User: I'd like to understand what this nanobody needs in order to hold its target, a bacterial carboxymuconolactone decarboxylase-like domain-containing protein. What kind of surface does it cover? Residues are numbered sequentially along each chain, not by an antibody scheme.
Target sequence: MTMAPGTAPTPRMNLKQLTPKVSAAMGELHAAAALAASEAGVEPELLELIRIRASQLNGCAFCLDLHTKDARAHGESDQRLHTLSAWRETPFFTDRERAALALTEAVTSVQDGHVPDEVYRAACEVWDEPQVAAIIWAAVVINAYNRTAISTRMIPG
Starting nanobody: QVQLVESGGGLVQAGGSLRLACIASGRSIDYISVAWFRQAPGKEREFVAAIRRNGVYTYYGESVKGRFTISRDNAKNTVYLQMNRLKPEDTAVYFCAATLDPDIYYDDPGDYSFWGQGTQVTVSS

Reply: The surface is mostly helical, with charged, polar and nonpolar patches close together. The target offers positive Lys16, negative Glu28 and Asp70, nonpolar Phe62 and Ala73, and Tyr145, with Asn14 and Met154 in loops. In the starting design, the binder's Arg27 (CDR1) forms a salt bridge with Glu28, Arg52 (CDR2) forms one with Asp70, and CDR3 supplies most of the rest, much of it around Lys16. Structures and outcomes here are all computed; none has been measured in a laboratory.

User: Take D103H, in CDR3. What does that change do?

Reply: Predicted affinity rises, so D103H is carried forward. Asp103 makes a backbone hydrogen bond to the target's Lys16 and packs on Phe62 and Tyr145. His103 keeps the backbone bond and the Tyr145 contact, swaps Phe62 for Leu66 and His67, and adds a hydrogen bond to His67. Histidine's aromatic ring probably suits this mixed patch. Elsewhere, the binder's Arg53 gains a salt bridge with Glu48.

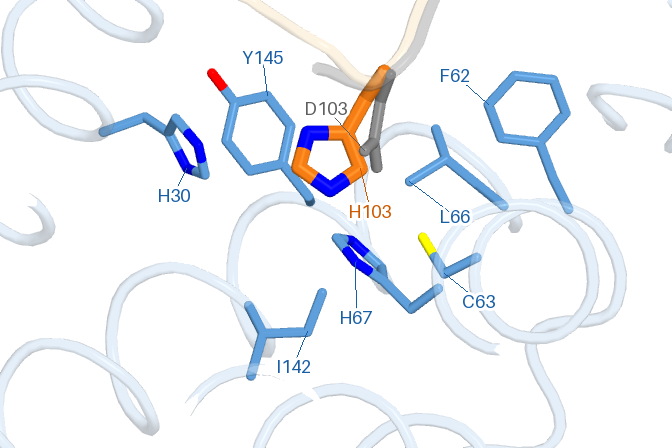
Close-up of D103H near the target's Leu66, His67 and Tyr145, with the old side chain gray, the new one orange and the target's residues blue. Each close-up shows one of several predicted models, with close polar atoms joined by dashes; only those that persist from model to model count as bonds in the text.

User: Next, V56G in CDR2 together with S113D near the end of CDR3?

Reply: This pair is predicted to be beneficial and becomes the current lead. Val56 packs on the target's Ala73, and Gly56 gives that up. Ser113 has no steady contact, whereas Asp113 forms a salt bridge with Lys16. That new pairing of opposite charges may account for the gain, though the two changes are not separated here. The binder's Tyr31 also now packs on Ala34 and Leu35.

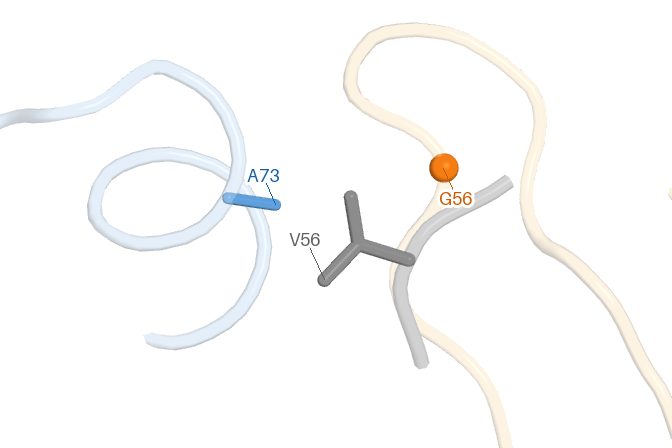
Close-up of V56G beside the target's Ala73.

User: What about L100F and D101S, neighbors in CDR3?

Reply: The design is predicted to bind more weakly, so the current lead stays. Leu100 packs on the target's Gly27 and Glu28; Phe100 keeps only Glu28. Asp101 has a salt bridge with Lys16 and both packs on and hydrogen-bonds to Tyr145, while Ser101 just packs on Lys16. Either change could be responsible, since both lose contacts.

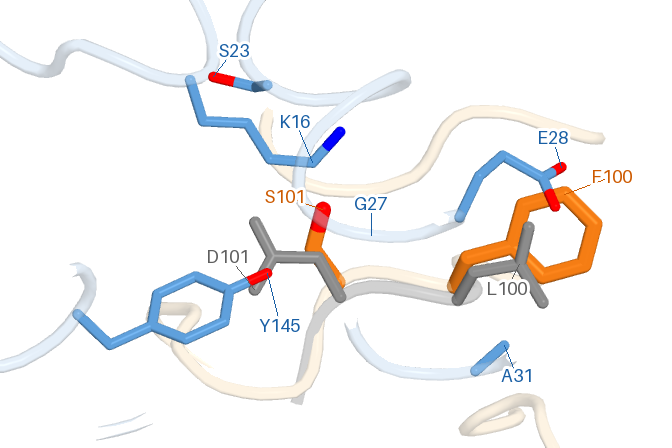
Close-up of L100F and D101S near the target's Lys16, Gly27, Glu28 and Tyr145.

User: And four at once: R52Y and G55P in CDR2, with D101N and D111N in CDR3?

Reply: Predicted affinity falls sharply, and none of the four is kept. Tyr52 still packs on the target's Leu66 but loses Arg52's salt bridge with Asp70. Asn101 keeps its Tyr145 contacts without the salt bridge to Lys16. Asn111 loses Asp111's hydrogen bonds to Asn14 and Gln17, while Pro55 packs on His74. The likeliest common problem is lost charge pairing, but the blame can't be divided among the four.

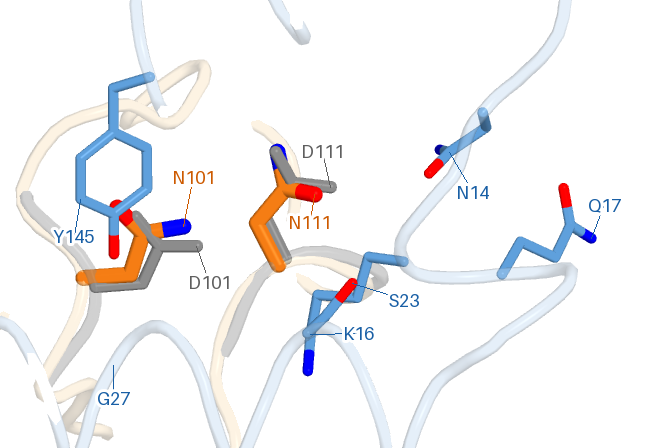
Close-up of D101N and D111N near the target's Asn14, Lys16, Gln17 and Tyr145.

User: Then Y105R alone, in CDR3?

Reply: It is predicted to be deleterious, leaving the current lead in place. Tyr105 packs on the target's Phe62 and Met154 and hydrogen-bonds to the backbone of Ile155. Arg105 keeps only a faint touch on Met154. A charged side chain is probably a poor fit beside these nonpolar residues.

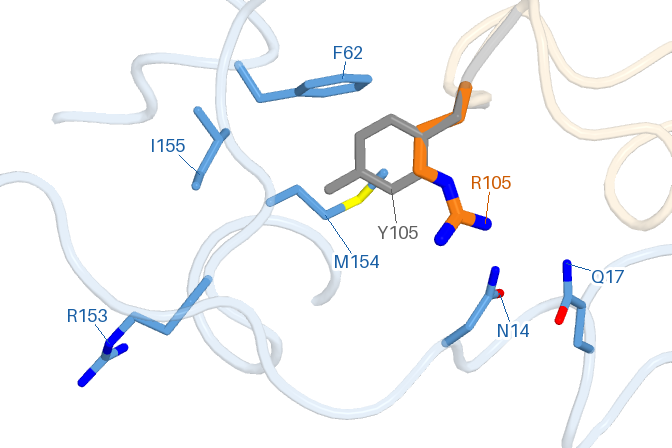
Close-up of Y105R near the target's Phe62, Met154 and Ile155.

User: How does L100Y, I104V, Y105F and D113N fare, all in CDR3?

Reply: Much worse: the design is predicted to bind far more weakly and is dropped. Tyr100 keeps the contacts with the target's Gly27 and Glu28. Val104, smaller than Ile104, loses its packing on Lys16. Phe105 still packs on Phe62 and Met154 but, without a hydroxyl, no longer bonds to the Ile155 backbone. Asn113 loses the salt bridge with Lys16. Several losses coincide, so no single change can be blamed.

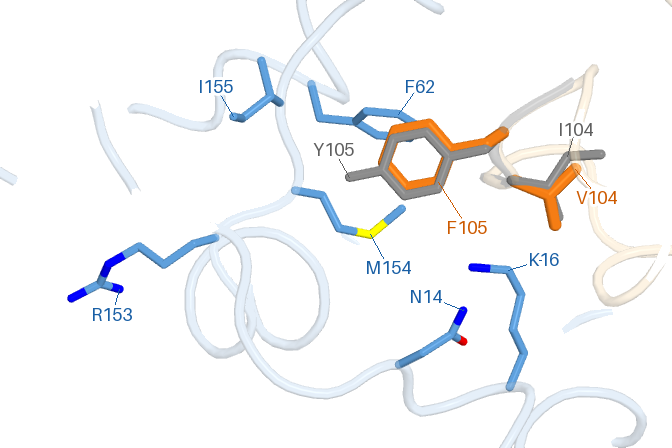
Close-up of I104V and Y105F near the target's Lys16, Phe62, Met154 and Ile155.

User: What if D101S is made by itself?

Reply: It is predicted to be neutral, and the current lead is unchanged. Ser101 gives up the salt bridge with the target's Lys16 and the Tyr145 contacts, but hydrogen-bonds to Lys16 and packs on it. Nearby, Pro102 gains packing on Tyr145 and His103 on Phe62, which may offset the lost charge. This also suggests that L100F was the costly half of the earlier L100F and D101S pair.

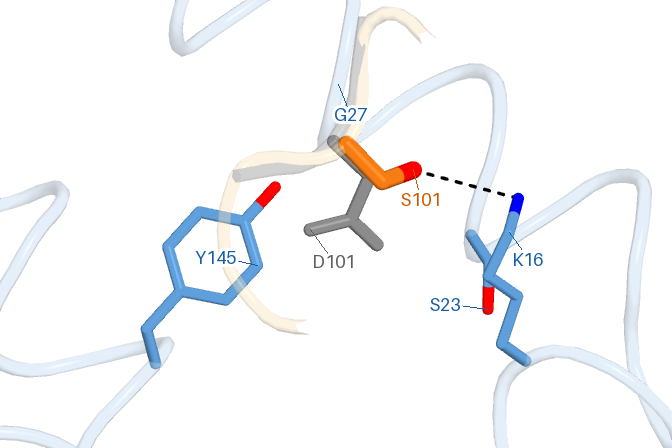
Close-up of D101S near the target's Lys16 and Tyr145.

User: And D113N by itself?

Reply: Predicted affinity falls, so Asp113 stays. Asn113 has no steady contact with the target, whereas Asp113 has its salt bridge with Lys16. His103 regains a backbone hydrogen bond to Lys16, evidently without making up the difference. Asparagine is similar in size but uncharged, so the negative charge itself appears to matter.

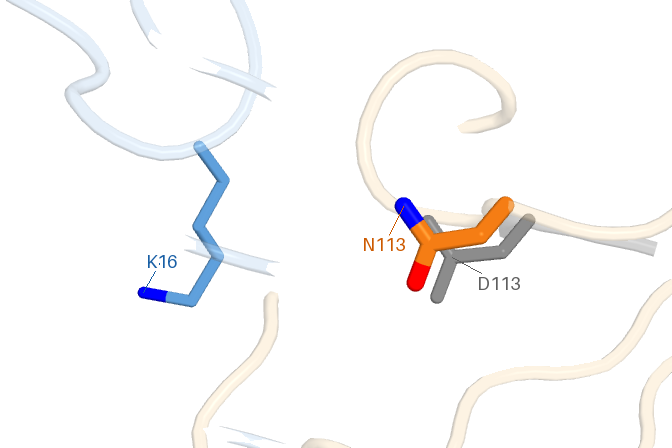
Close-up of D113N beside the target's Lys16.

User: R52K, in CDR2, keeps the positive charge. Does that suffice?

Reply: No, the design is predicted to bind more weakly, and Arg52 is retained. Lys52 still packs on the target's Leu66 and keeps the salt bridge with Asp70, but loses its packing on Asp70. The binder's Asn54 also loses a hydrogen bond to His74. Arginine's larger, flatter charged group probably fills this spot better.

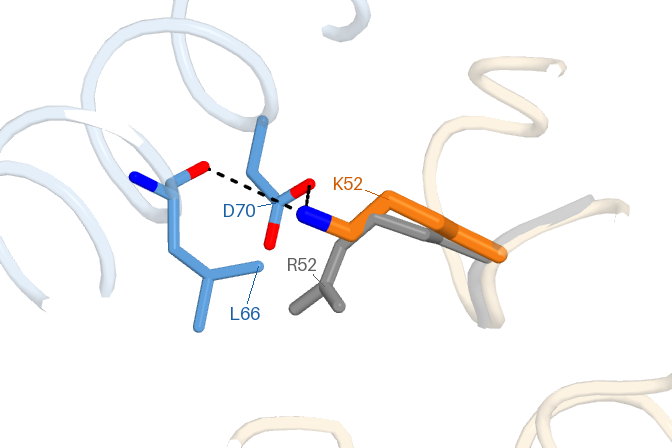
Close-up of R52K beside the target's Leu66 and Asp70.

User: Now L100R, P102A, Y105R and G110S, again all in CDR3?

Reply: The combination is predicted to be deleterious and is not adopted. It does make new contacts: Arg100 forms a salt bridge with the target's Glu28, Arg105 hydrogen-bonds to the backbones of Ile155 and Pro156, and Ser110 bonds to Gln17. Ala102 still packs on His30. Against that, Tyr31 loses Ala34 and Leu35, and Arg53 loses its bond to His30. The contacts don't settle which change costs most.

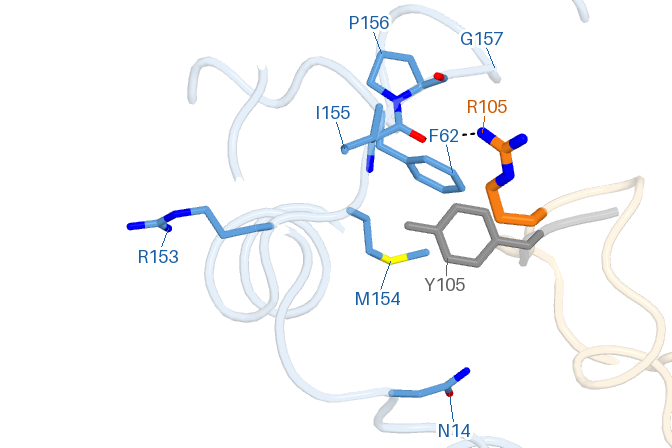
Close-up of Y105R near the target's Phe62, Met154, Ile155 and Pro156.

User: How about R53A in CDR2 with D101S, H103D and Y105N in CDR3?

Reply: Predicted affinity rises, and all four changes enter the current lead, returning position 103 to aspartate. Ala53 drops Arg53's contacts with the target's His30, but also removes a positive charge close to Arg51. Ser101 bonds to and packs on Lys16. Asp103 keeps only the Tyr145 packing, and Asn105 barely reaches Asn14 and Met154. Relief of the repulsion at Arg51 may help, but the gain belongs to the group, and the contacts alone don't explain it.

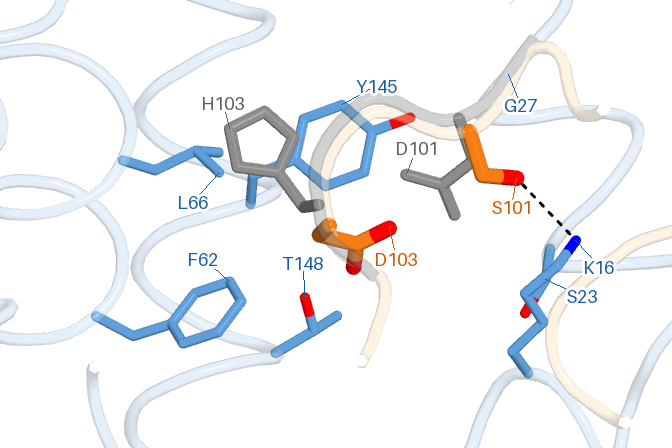
Close-up of D101S and H103D near the target's Lys16, Phe62, Leu66 and Tyr145.

User: From there, Y31R in CDR1 and G110L in CDR3?

Reply: This design is predicted to bind more weakly, so neither change is kept. Tyr31 packs on the target's Ala31, Ala34 and Leu35; Arg31 instead hydrogen-bonds to Ser38. Leu110 gains packing on Gln17, while Asp108 and Asp111 lose hydrogen bonds to that residue. Swapping an aromatic ring for a charge on a nonpolar patch is a plausible cause, though G110L may contribute.

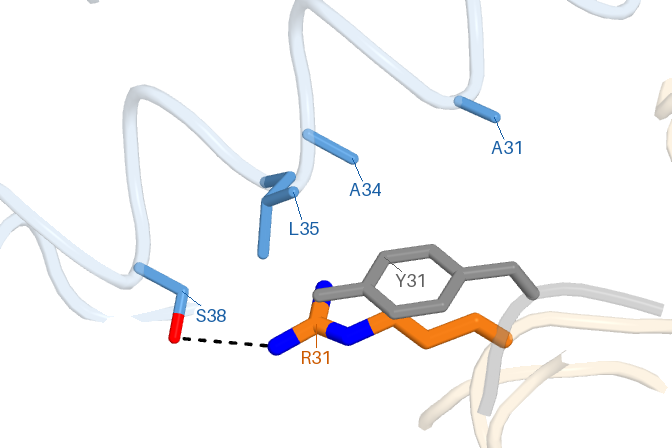
Close-up of Y31R near the target's Ala31, Ala34, Leu35 and Ser38.

User: G55K in CDR2 and S101R in CDR3?

Reply: Predicted affinity drops steeply, and the current lead stands. Gly55 makes a backbone hydrogen bond to the target's His74, and Ser101 contacts Lys16. For the changed design, the modelled placement is too uncertain to say what Lys55 or Arg101 touches, so the contacts offer no explanation.

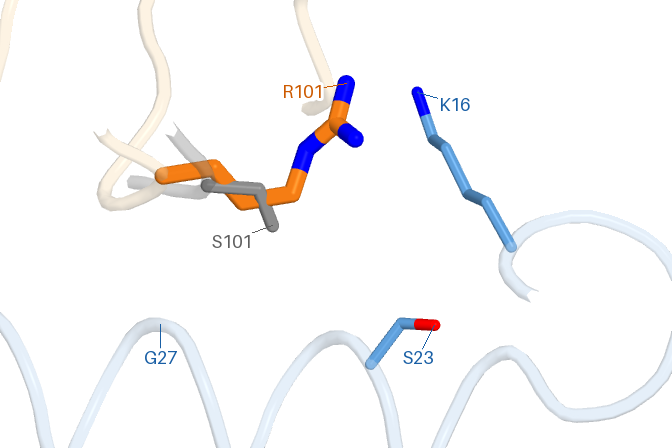
Close-up of S101R near the target's Lys16, Ser23 and Gly27.

User: T99R, a single change at the start of CDR3?

Reply: It is predicted to be strongly deleterious and is rejected. Thr99 only grazes the target's Lys16. Arg99 packs on Lys16 and hydrogen-bonds to Ser23, yet Ser101 and Ile104 lose their contacts with Lys16. Bringing a bulky positive side chain up to a lysine is the likely fault.

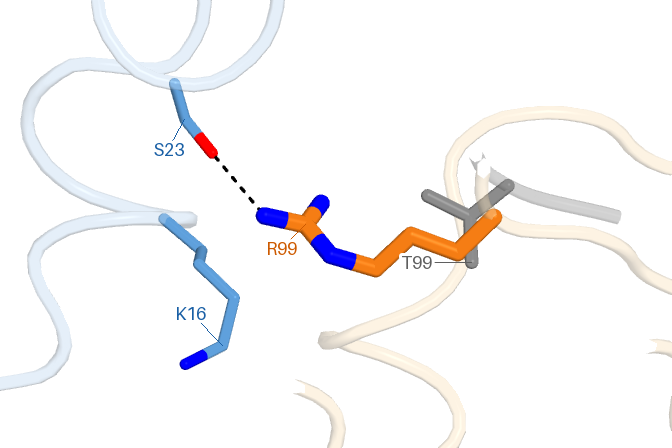
Close-up of T99R beside the target's Lys16 and Ser23.

User: G56V in CDR2, with Y106H, D108E and G110S in CDR3?

Reply: The design is predicted to bind far more weakly, and the current lead keeps its residues. Val56 packs on the target's Ala73 again, but Asn54 loses hydrogen bonds to Glu48 and His74, and Gly55 loses its own to His74. Glu108 keeps the charge of Asp108 but not its bond to Gln17, perhaps because it is longer. His106 makes no steady contact, and Ser110 makes only faint ones. The four effects can't be separated.

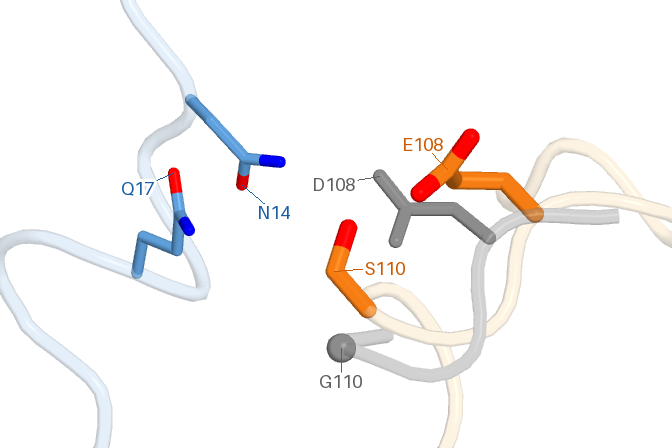
Close-up of D108E and G110S near the target's Asn14 and Gln17.

User: Y57R in CDR2 with I104L in CDR3?

Reply: Predicted affinity falls by a large margin, so both are discarded. Tyr57 packs on the target's Lys69. Arg57 keeps that, adds Ala73, and gains a salt bridge with Asp70 and a hydrogen bond to the Leu66 backbone. Leu104, however, loses Ile104's packing on Lys16, and Ser101 loses its Lys16 contacts too. Those losses may outweigh the gains, but the contacts don't fully explain so large a drop.

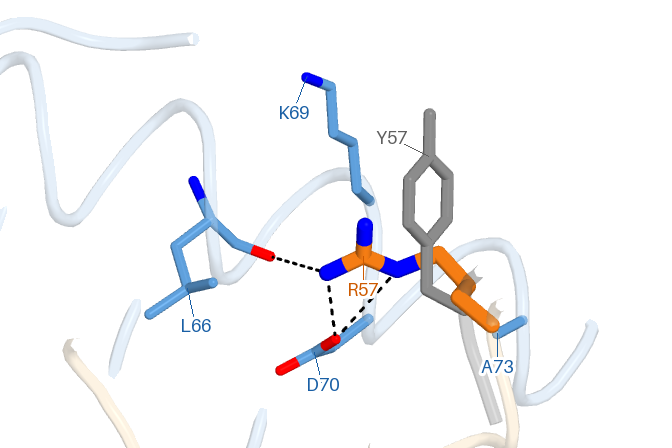
Close-up of Y57R near the target's Leu66, Lys69, Asp70 and Ala73.

User: And R27K in CDR1 with S101R in CDR3?

Reply: The pair is predicted to be deleterious, and the current lead is unchanged. Lys27 preserves the salt bridge with the target's Glu28. Arg101 packs on Lys16 and Ser23 but sets like charges close together at Lys16, a probable source of the loss. Asp111 gains a salt bridge with Lys16 while losing its bond to Asn14, and Asp108 loses Gln17.

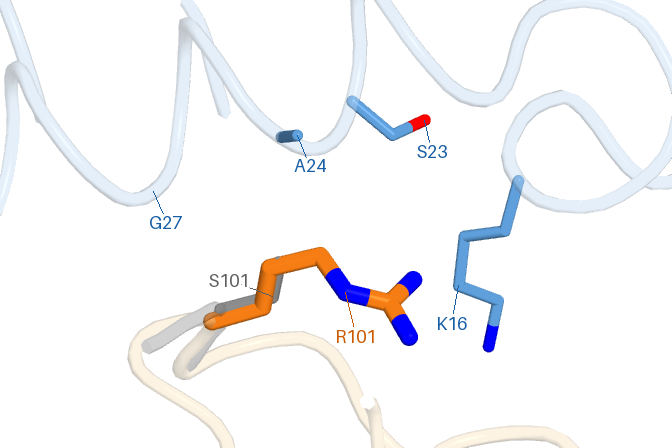
Close-up of S101R near the target's Lys16 and Ser23.

User: So which design comes out best overall, and how does it differ from the start?

Reply: The best is the one that took in R53A, D101S, H103D and Y105N. Relative to the start it carries R53A, V56G, D101S, Y105N and S113D, with Asp103 restored, and it is predicted to bind far more tightly.
Best design: QVQLVESGGGLVQAGGSLRLACIASGRSIDYISVAWFRQAPGKEREFVAAIRANGGYTYYGESVKGRFTISRDNAKNTVYLQMNRLKPEDTAVYFCAATLSPDINYDDPGDYDFWGQGTQVTVSS

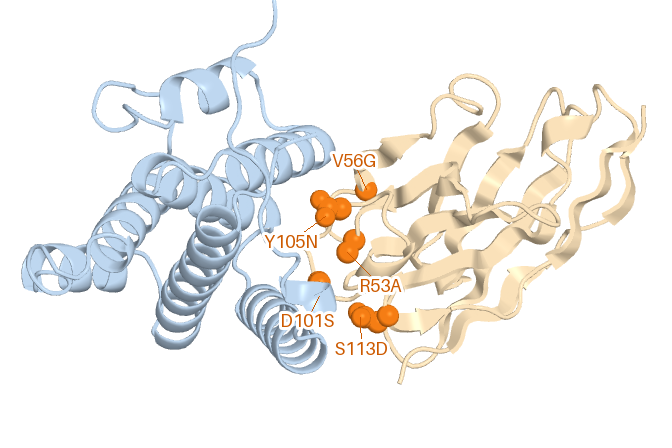
The whole final complex, with the target pale blue, the binder pale orange, and the side chains that differ from the start shown as orange spheres.

User: What, then, does this target want from a binder?

Reply: The predictions favor negative or small polar side chains around the target's Lys16. Asp113 has the clearest support, since asparagine there is worse on its own. At 101, serine and aspartate come out equal, while both designs with arginine do worse. Arginine at 99 is strongly disfavored. Asp108 and Asp111, which bond to Gln17 and Asn14, look worth keeping, though they were changed only in groups.

Facing Asp70, they favor arginine at 52; even lysine is weaker. Arg27 matches Glu28, but its replacement by lysine was never tested alone.

For the nonpolar contacts, they favor Leu100 over phenylalanine, and probably Tyr31 against Ala31, Ala34 and Leu35. Ile104 and Tyr57 are best left alone, with less certainty. At 105, arginine is unfavorable, while asparagine appears in the best design without its own effect being known. Position 103 remains open, as histidine and aspartate each arrived with a gain.

Above all, avoid adding positive charge near Lys16, and don't judge a change by its new contacts alone: several designs gained some and were still predicted to be weaker.